User: A glutamate stands out at this site on a carrier domain-containing protein, one helical turn from a hydrophobic patch. How does this nanobody meet it?
Target: MSTIRELLTELTGTSEYAEKLSDDTDLAASGIDSGDLVRLILLVERHTGVEITAQDMEKLSTIADYERFLADRAGSAPQPGSA
Starting nanobody: QVQLQESGGGLVQAGGSLRLSCAASGGISSLLTMAWFRQAPGKAREFAAGINLILGDTDYEDSVKGRFTISRDNAKNTMYLQMNSLKPEDTAVYYCAASESFLTKRRLEADAYKYWGKGTQVTVSS

A model of the two together, with the target as the first chain:
């Protein structure tokens, strides 16, 4: 299970929702309200340590967008075990 | 460009109250976090209170909890710090700070904040 799906599971309290979403499904259109989408951002930041700005949020609509965003940041963000 | 302007500082007796304001202007729609920091003479700038501009959640340094209240007025693009039961230890320059990120792990770190006001002096006499 991807990190984003794990965090969606934490947010919603069930893995069924996260497992049924396509990587390309617009999360805002999938039944998650705007407050929960912000809470997803907070969970991603806490879990990964990557900062997400308002400008970044405009580009984060799908699980795939989040995964690509995190992958792009992996080369510039502190990694586990680097300290 | 985001600009922050503090006001409401001054001299007050111990036990008194002050309300600080921070007016934000410029590209403020990108802001996700605002905070008050304070710097006492000879000390580092320290977090006092912060607010998530989207969810409204607040956070406070332990020594001000119960005495200080951070709030905002979205219509005026203004953040406030209501300071009650002031003590001489609260004497400091108070700075308004803002970020385009939620700063989930770095909210207490002054160097995480991109935008700063010039500060307003608060002096609490005994």
């Amino acid at each position: 299970m991807s990190t984003i799906r794990e965090l969606l599971t934490e947010l919603t309290g069930t893995s069924e929702y996260a497992e049924k979403l396509s990587d390309d499904t617009d999360l805002a259109a999938s039944g998650i309200d705007s407050g929960d989408l912000v809470r997803l951002i907070l969970l991603v930041e806490r879990h990964t340590g990557v900062e997400i700005t308002a400008q970044d949020m405009e580009k984060l609509s799908t699980i795939a967008d989040y995964e690509r965003f995190l992958a792009d940041r992996a080369g510039s963000a502190p990694q586990p075990g680097s300290a | 460009q985001v600009q922050l302007q503090e006001s409401g500082g001054g001299l007050v007796q111990a036990g008194g109250s002050l309300r600080l304001s921070c007016a934000a202007s410029g590209g403020i729609s990108s802001l996700l976090t605002m905070a008050w920091f304070r710097q006492a003479p000879g000390k580092a700038r320290e977090f006092a209170a912060g607010i998530n501009l989207i969810l409204g959640d607040t956070d406070y340094e332990d020594s001000v909890k119960g005495r200080f209240t951070i709030s905002r007025d979205n219509a005026k693009n203004t953040m406030y710090l209501q300071m009650n039961s002031l003590k001489p230890e609260d004497t400091a320059v108070y700075y308004c700070a803002a970020s385009e990120s939620f700063l989930t792990k770095r909210r207490l770190e002054a160097d995480a904040y991109k935008y700063w006001g010039k500060g307003t002096q608060v002096t609490v006499s005994s």

Model: Numbering each chain sequentially, that is the target's Glu45, which hydrogen-bonds with the nanobody's Thr104 in CDR3. Nearby, the nanobody's Phe102 rests on the target's Val38, Ile41, Leu42 and Met57, while CDR1 and CDR2 add hydrophobic contacts. All structures and binding effects here are computed, not measured.

User: With that design as the template, and mutations always in the nanobody, what does Leu55→Pro in CDR2 do?

Model: The variant ranks lower. Leu55 lies against the target's helical Gly35, Val38 and Arg39. No reliable pose emerges with proline, whose short, rigid ring probably cannot cover that surface.

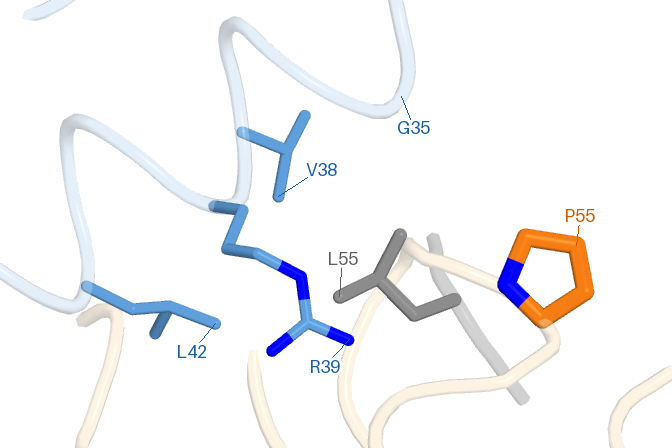
Leu55→Pro beside the target's Gly35, Val38, Arg39 and Leu42, with the old side chain gray, the new one orange and target residues blue. In every panel, a dashed line is a polar contact in that particular model; the discussion ignores those that don't recur across predictions.

User: What about Ser101→Leu with Arg106→Tyr in CDR3?

Model: Predicted affinity falls. Ser101 touches the target's Glu51, and Arg106 forms a salt bridge with it that tyrosine cannot make. The variant's placement is uncertain, and either mutation could be responsible.

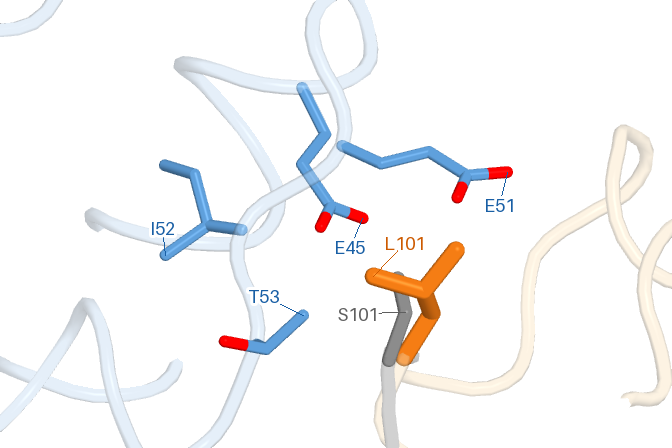
Ser101→Leu, overlaid on the template's pose, near the target's Glu45, Glu51, Ile52 and Thr53.

User: And Glu100→Val with Phe102→Arg, in the same loop?

Model: The pair is computed to be unfavorable. Glu100 bonds backbone to backbone with the target's Ala54, which valine could in principle preserve. Replacing Phe102 with a charge on a hydrophobic patch seems the likelier problem, but there is no dependable pose to check.

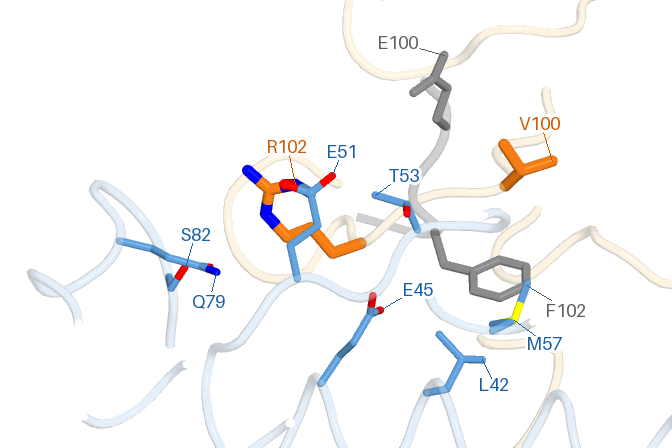
Phe102→Arg and Glu100→Val, with target residues including Leu42, Glu45, Thr53 and Met57.

User: How does Leu32→Gln in CDR1 fare alongside Lys105→Tyr in CDR3?

Model: It comes out behind in the prediction, with no trustworthy pose. Leu32 rests on the target's Ala54, and Lys105 hydrogen-bonds to the backbone of the target's Arg46. Losing either a nonpolar contact or a flexible, charged donor could hurt.

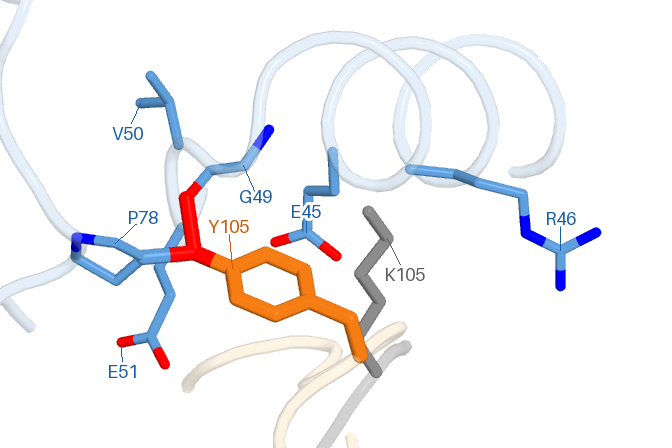
Lys105→Tyr near the target's Glu45, Arg46, Gly49 and Glu51.

User: What happens with Ile54→Met in CDR2?

Model: Predicted affinity rises. Isoleucine contacts the target's Val38; methionine keeps that and also reaches the target's Met57. Its longer, unbranched chain apparently covers more of the hydrophobic patch. This variant becomes the template.

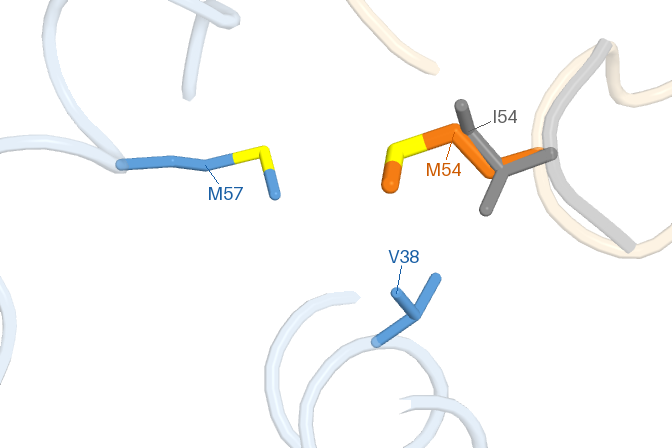
Ile54→Met with the target's Val38 and Met57.

User: What of Ser30→Phe in CDR1 with Ser101→Glu?

Model: That variant ranks far lower and cannot be placed reliably. Ser30 only grazes the target's Ala54, and Ser101 its Glu51, Ile52 and Thr53. Phenylalanine may crowd the interface, or the new glutamate may repel Glu51.

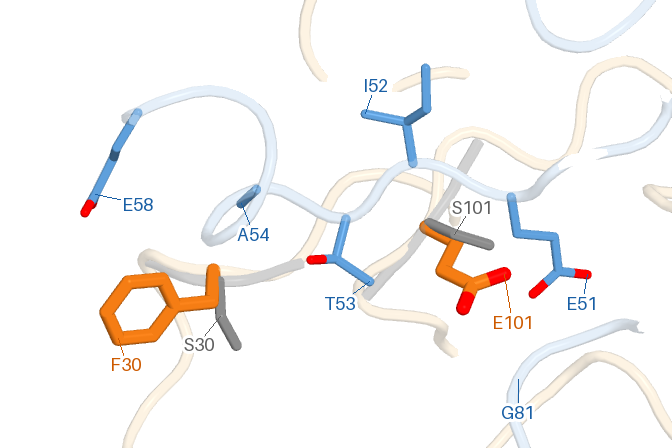
Ser101→Glu and Ser30→Phe, overlaid on the template's pose, near the target's Glu51, Ile52, Thr53 and Ala54.

User: And Lys105→Arg?

Model: It is expected to enhance affinity. Arginine keeps lysine's contact and backbone hydrogen bond with the target's Arg46, adds a bond to the His47 backbone and lies against Gly49. Backbone carbonyls are exposed where this helix ends, and the broad guanidinium group probably spans them better. Arg105 joins the template.

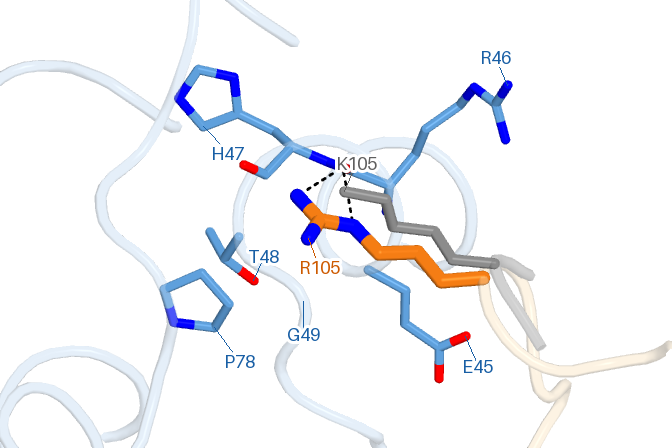
Lys105→Arg with the target's Arg46, His47, Thr48 and Gly49.

User: How does Arg105→Thr compare?

Model: Predicted affinity falls sharply. The hydrogen bonds to the target's Arg46 and His47 disappear, along with the Gly49 contact, and threonine merely brushes Glu45 and Arg46. It seems too short to reach the end of the helix.

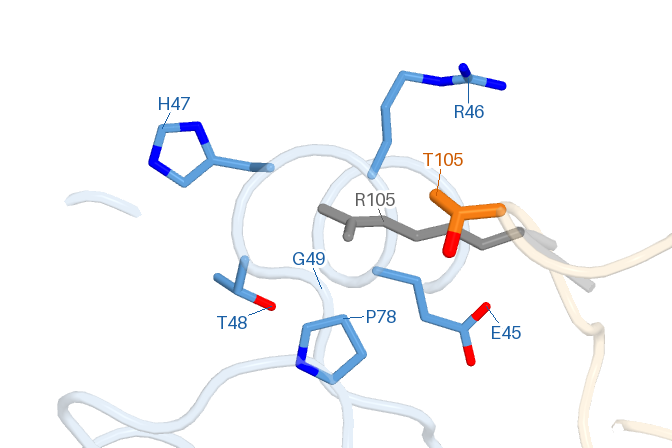
Arg105→Thr with the target's Glu45, Arg46, His47 and Gly49.

User: What about Leu55→Thr with Arg105→Tyr?

Model: This comes out far behind in the prediction, without a credible pose. Threonine offers less nonpolar surface to the target's Val38 and its neighbors, and tyrosine lacks arginine's array of donors for the helix end. Their shares of the loss cannot be separated.

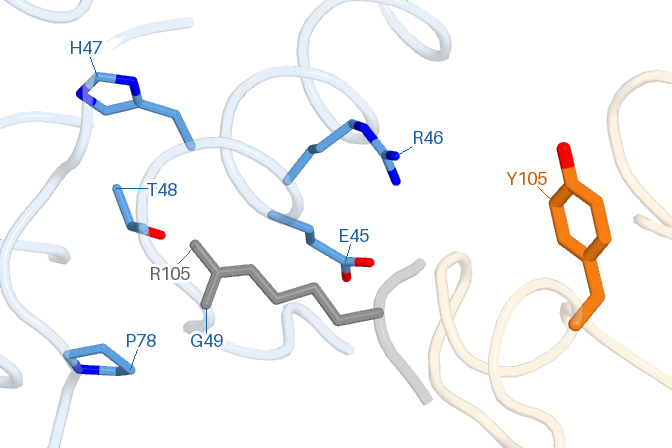
Arg105→Tyr, overlaid on the template's pose, near the target's Arg46, His47 and Gly49.

User: Does Leu32→Ile make a difference?

Model: It is computed to be strongly unfavorable. In this template Leu32 sits on the target's Thr53 and Ala54, whereas the variant has no reliable placement. Branching closer to the backbone may spoil the fit, though the contacts don't explain so large an effect.

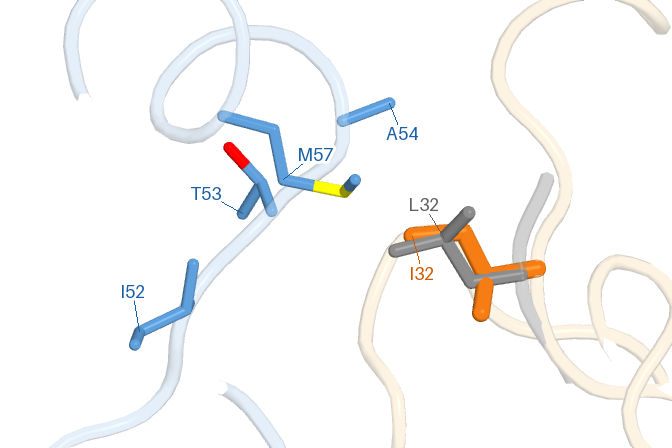
Leu32→Ile near the target's Ile52, Thr53, Ala54 and Met57.

User: And Ser101→Thr with Thr104→Val, both in CDR3?

Model: The variant ranks higher. Where serine made only glancing contacts, Thr101 hydrogen-bonds to the target's Glu51 and fits against Glu51, Ile52 and Thr53. Val104 gives up threonine's side-chain bond to the target's Glu45, but keeps the backbone bond and the contacts with Glu45 and Arg46, and adds Leu42. Arg106 loses its salt bridge to Glu51. Closer packing may outweigh those losses, though neither mutation can be credited alone. Both enter the template.

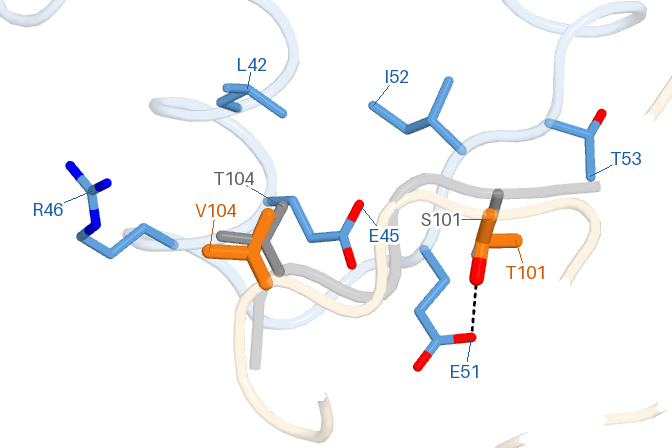
Thr104→Val and Ser101→Thr with the target's Leu42, Glu45, Arg46, Glu51, Ile52 and Thr53.

User: What does Leu55→Pro do in this template?

Model: It is expected to reduce affinity greatly. Leucine's coverage of the target's Gly35, Val38 and Arg39 shrinks to a light touch on Val38 and Leu42. The nanobody's Leu32 also loses Ala54 and its Met54 loses Met57, suggesting a wider shift. The Arg106 salt bridge returns without making up for it.

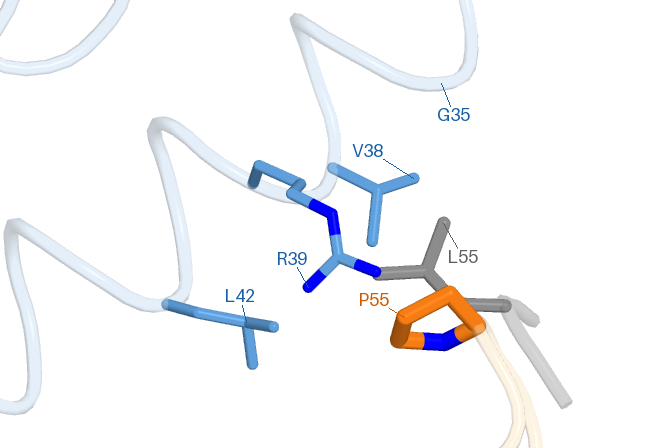
Leu55→Pro with the target's Gly35, Val38, Arg39 and Leu42.

User: What about Phe102→Met?

Model: Predicted affinity falls steeply. Methionine still meets the target's Val38, Ile41 and Leu42 but misses Met57. The nanobody's Leu32 loses Ala54 and its Leu55 loses Gly35, although Arg106 regains its salt bridge. The broad ring probably fills the patch and steadies neighboring loops in a way a thin chain cannot.

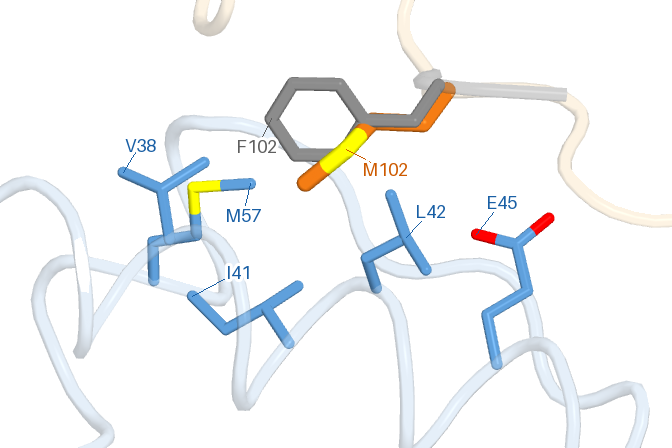
Phe102→Met with the target's Val38, Ile41, Leu42 and Met57.

User: How do Thr101→Met and Arg105→Glu fare together?

Model: They rank far lower, and the pose is uncertain. Methionine has no hydroxyl for the target's Glu51, and glutamate cannot donate hydrogen bonds to the backbone of Arg46 and His47. Either could contribute.

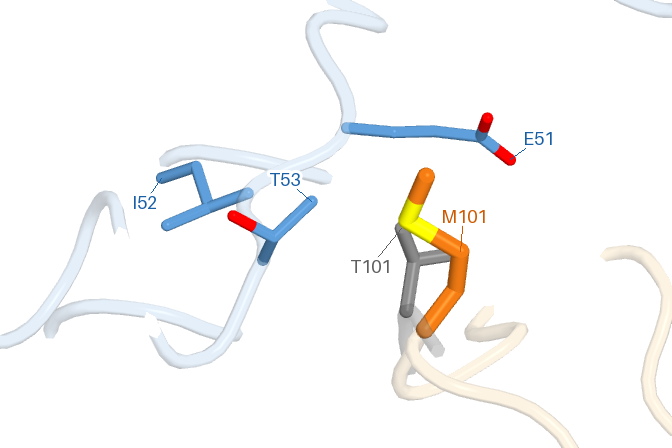
Thr101→Met near the target's Glu51, Ile52 and Thr53.

User: And Leu103→Tyr in CDR3?

Model: The prediction puts it far behind, with no dependable pose. Leu103 bonds to the target's Glu45 through its backbone, which tyrosine shares, so that contact doesn't explain the result. A bulky ring might disturb the loop's shape.

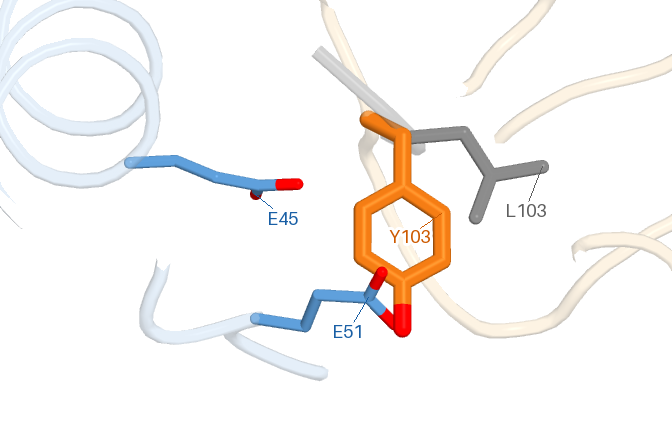
Leu103→Tyr, overlaid on the template's pose, near the target's Glu45 and Glu51.

User: What does Thr101→Tyr do?

Model: It is computed to be unfavorable. Tyrosine still lies against the target's Glu51, Ile52 and Thr53, but the hydrogen bond to Glu51 is gone. The nanobody's Leu32 also loses Ala54, and its Leu55 loses Gly35. The ring probably carries its hydroxyl too far out and nudges the nanobody aside.

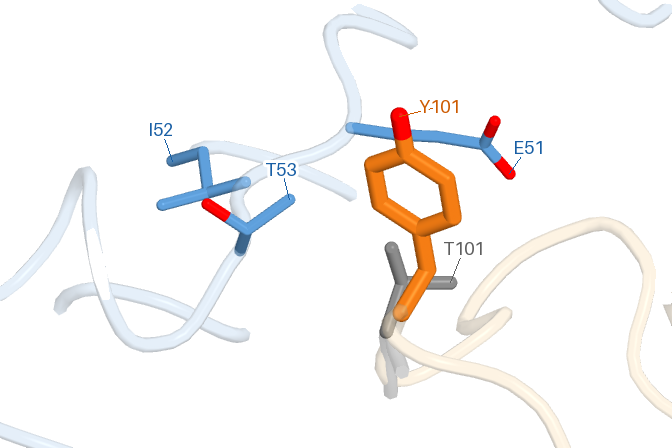
Thr101→Tyr with the target's Glu51, Ile52 and Thr53.

User: What about Leu103→Trp with Arg106→Lys?

Model: A large drop in affinity is predicted, and no reliable pose emerges. Leu103 makes its backbone bond to the target's Glu45, while Arg106 only skims Glu51 in this template. Bulk at 103 is the likelier cause, given the tyrosine result, but the lysine is not ruled out.

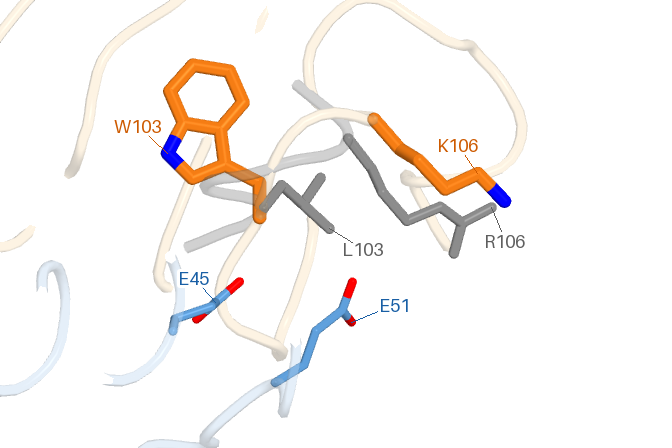
Leu103→Trp and Arg106→Lys, overlaid on the template's pose, near the target's Glu45 and Glu51.

User: And Leu55→Gln?

Model: That variant ranks much lower. Glutamine gains a hydrogen bond to the backbone of the target's Gly35 and still touches Val38, but loses leucine's packing against Gly35 and Arg39. Nonpolar coverage seems to matter more here than the new bond.

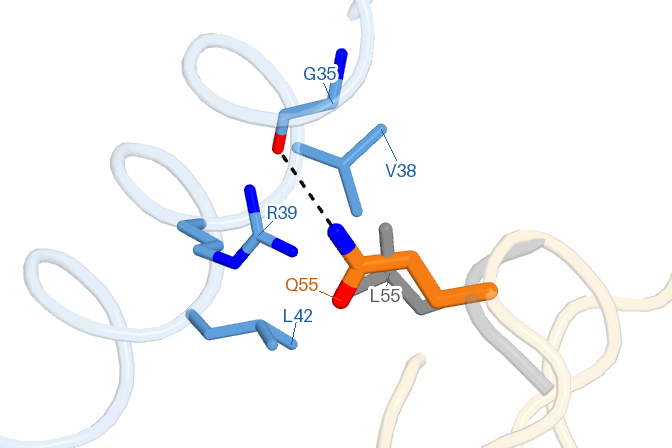
Leu55→Gln with the target's Gly35, Val38, Arg39 and Leu42.

User: Which design is best overall?

Model: The template carrying Ile54→Met, Ser101→Thr, Thr104→Val and Lys105→Arg. It ranks far higher than the start and has a confidently modelled interface, though whether it really binds is unknown.
Its sequence: QVQLQESGGGLVQAGGSLRLSCAASGGISSLLTMAWFRQAPGKAREFAAGINLMLGDTDYEDSVKGRFTISRDNAKNTMYLQMNSLKPEDTAVYYCAASETFLVRRRLEADAYKYWGKGTQVTVSS

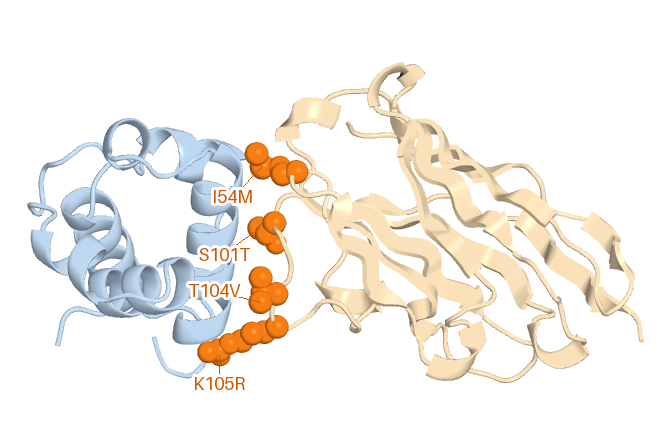
The whole final complex, with the target pale blue, the nanobody pale orange and side chains that differ from the start as orange spheres.

User: So what does this target want from a binder?

Model: The predictions favor well-fitted hydrophobic side chains on the target's helical face: the aromatic Phe102 over Val38, Ile41, Leu42 and Met57, the long Met54 reaching Val38 and Met57, and Leu55 along Gly35, Val38 and Arg39. Leu32 covers the target's Thr53 and Ala54.

They also favor specific hydrogen bonds beside that patch. The backbones of Leu103 and Val104 engage the target's Glu45, the compact Thr101 meets Glu51, and Arg105 reaches the backbone of Arg46 and His47. Thr101 and Val104 are favored as a pair, even without Arg106's salt bridge.

They disfavor proline or glutamine at 55, isoleucine at 32, methionine at 102, large rings at 101 or 103, and a short side chain at 105. Variants that add an acid at 101 or 105, or a charge at 102, also rank lower, though each carries another mutation.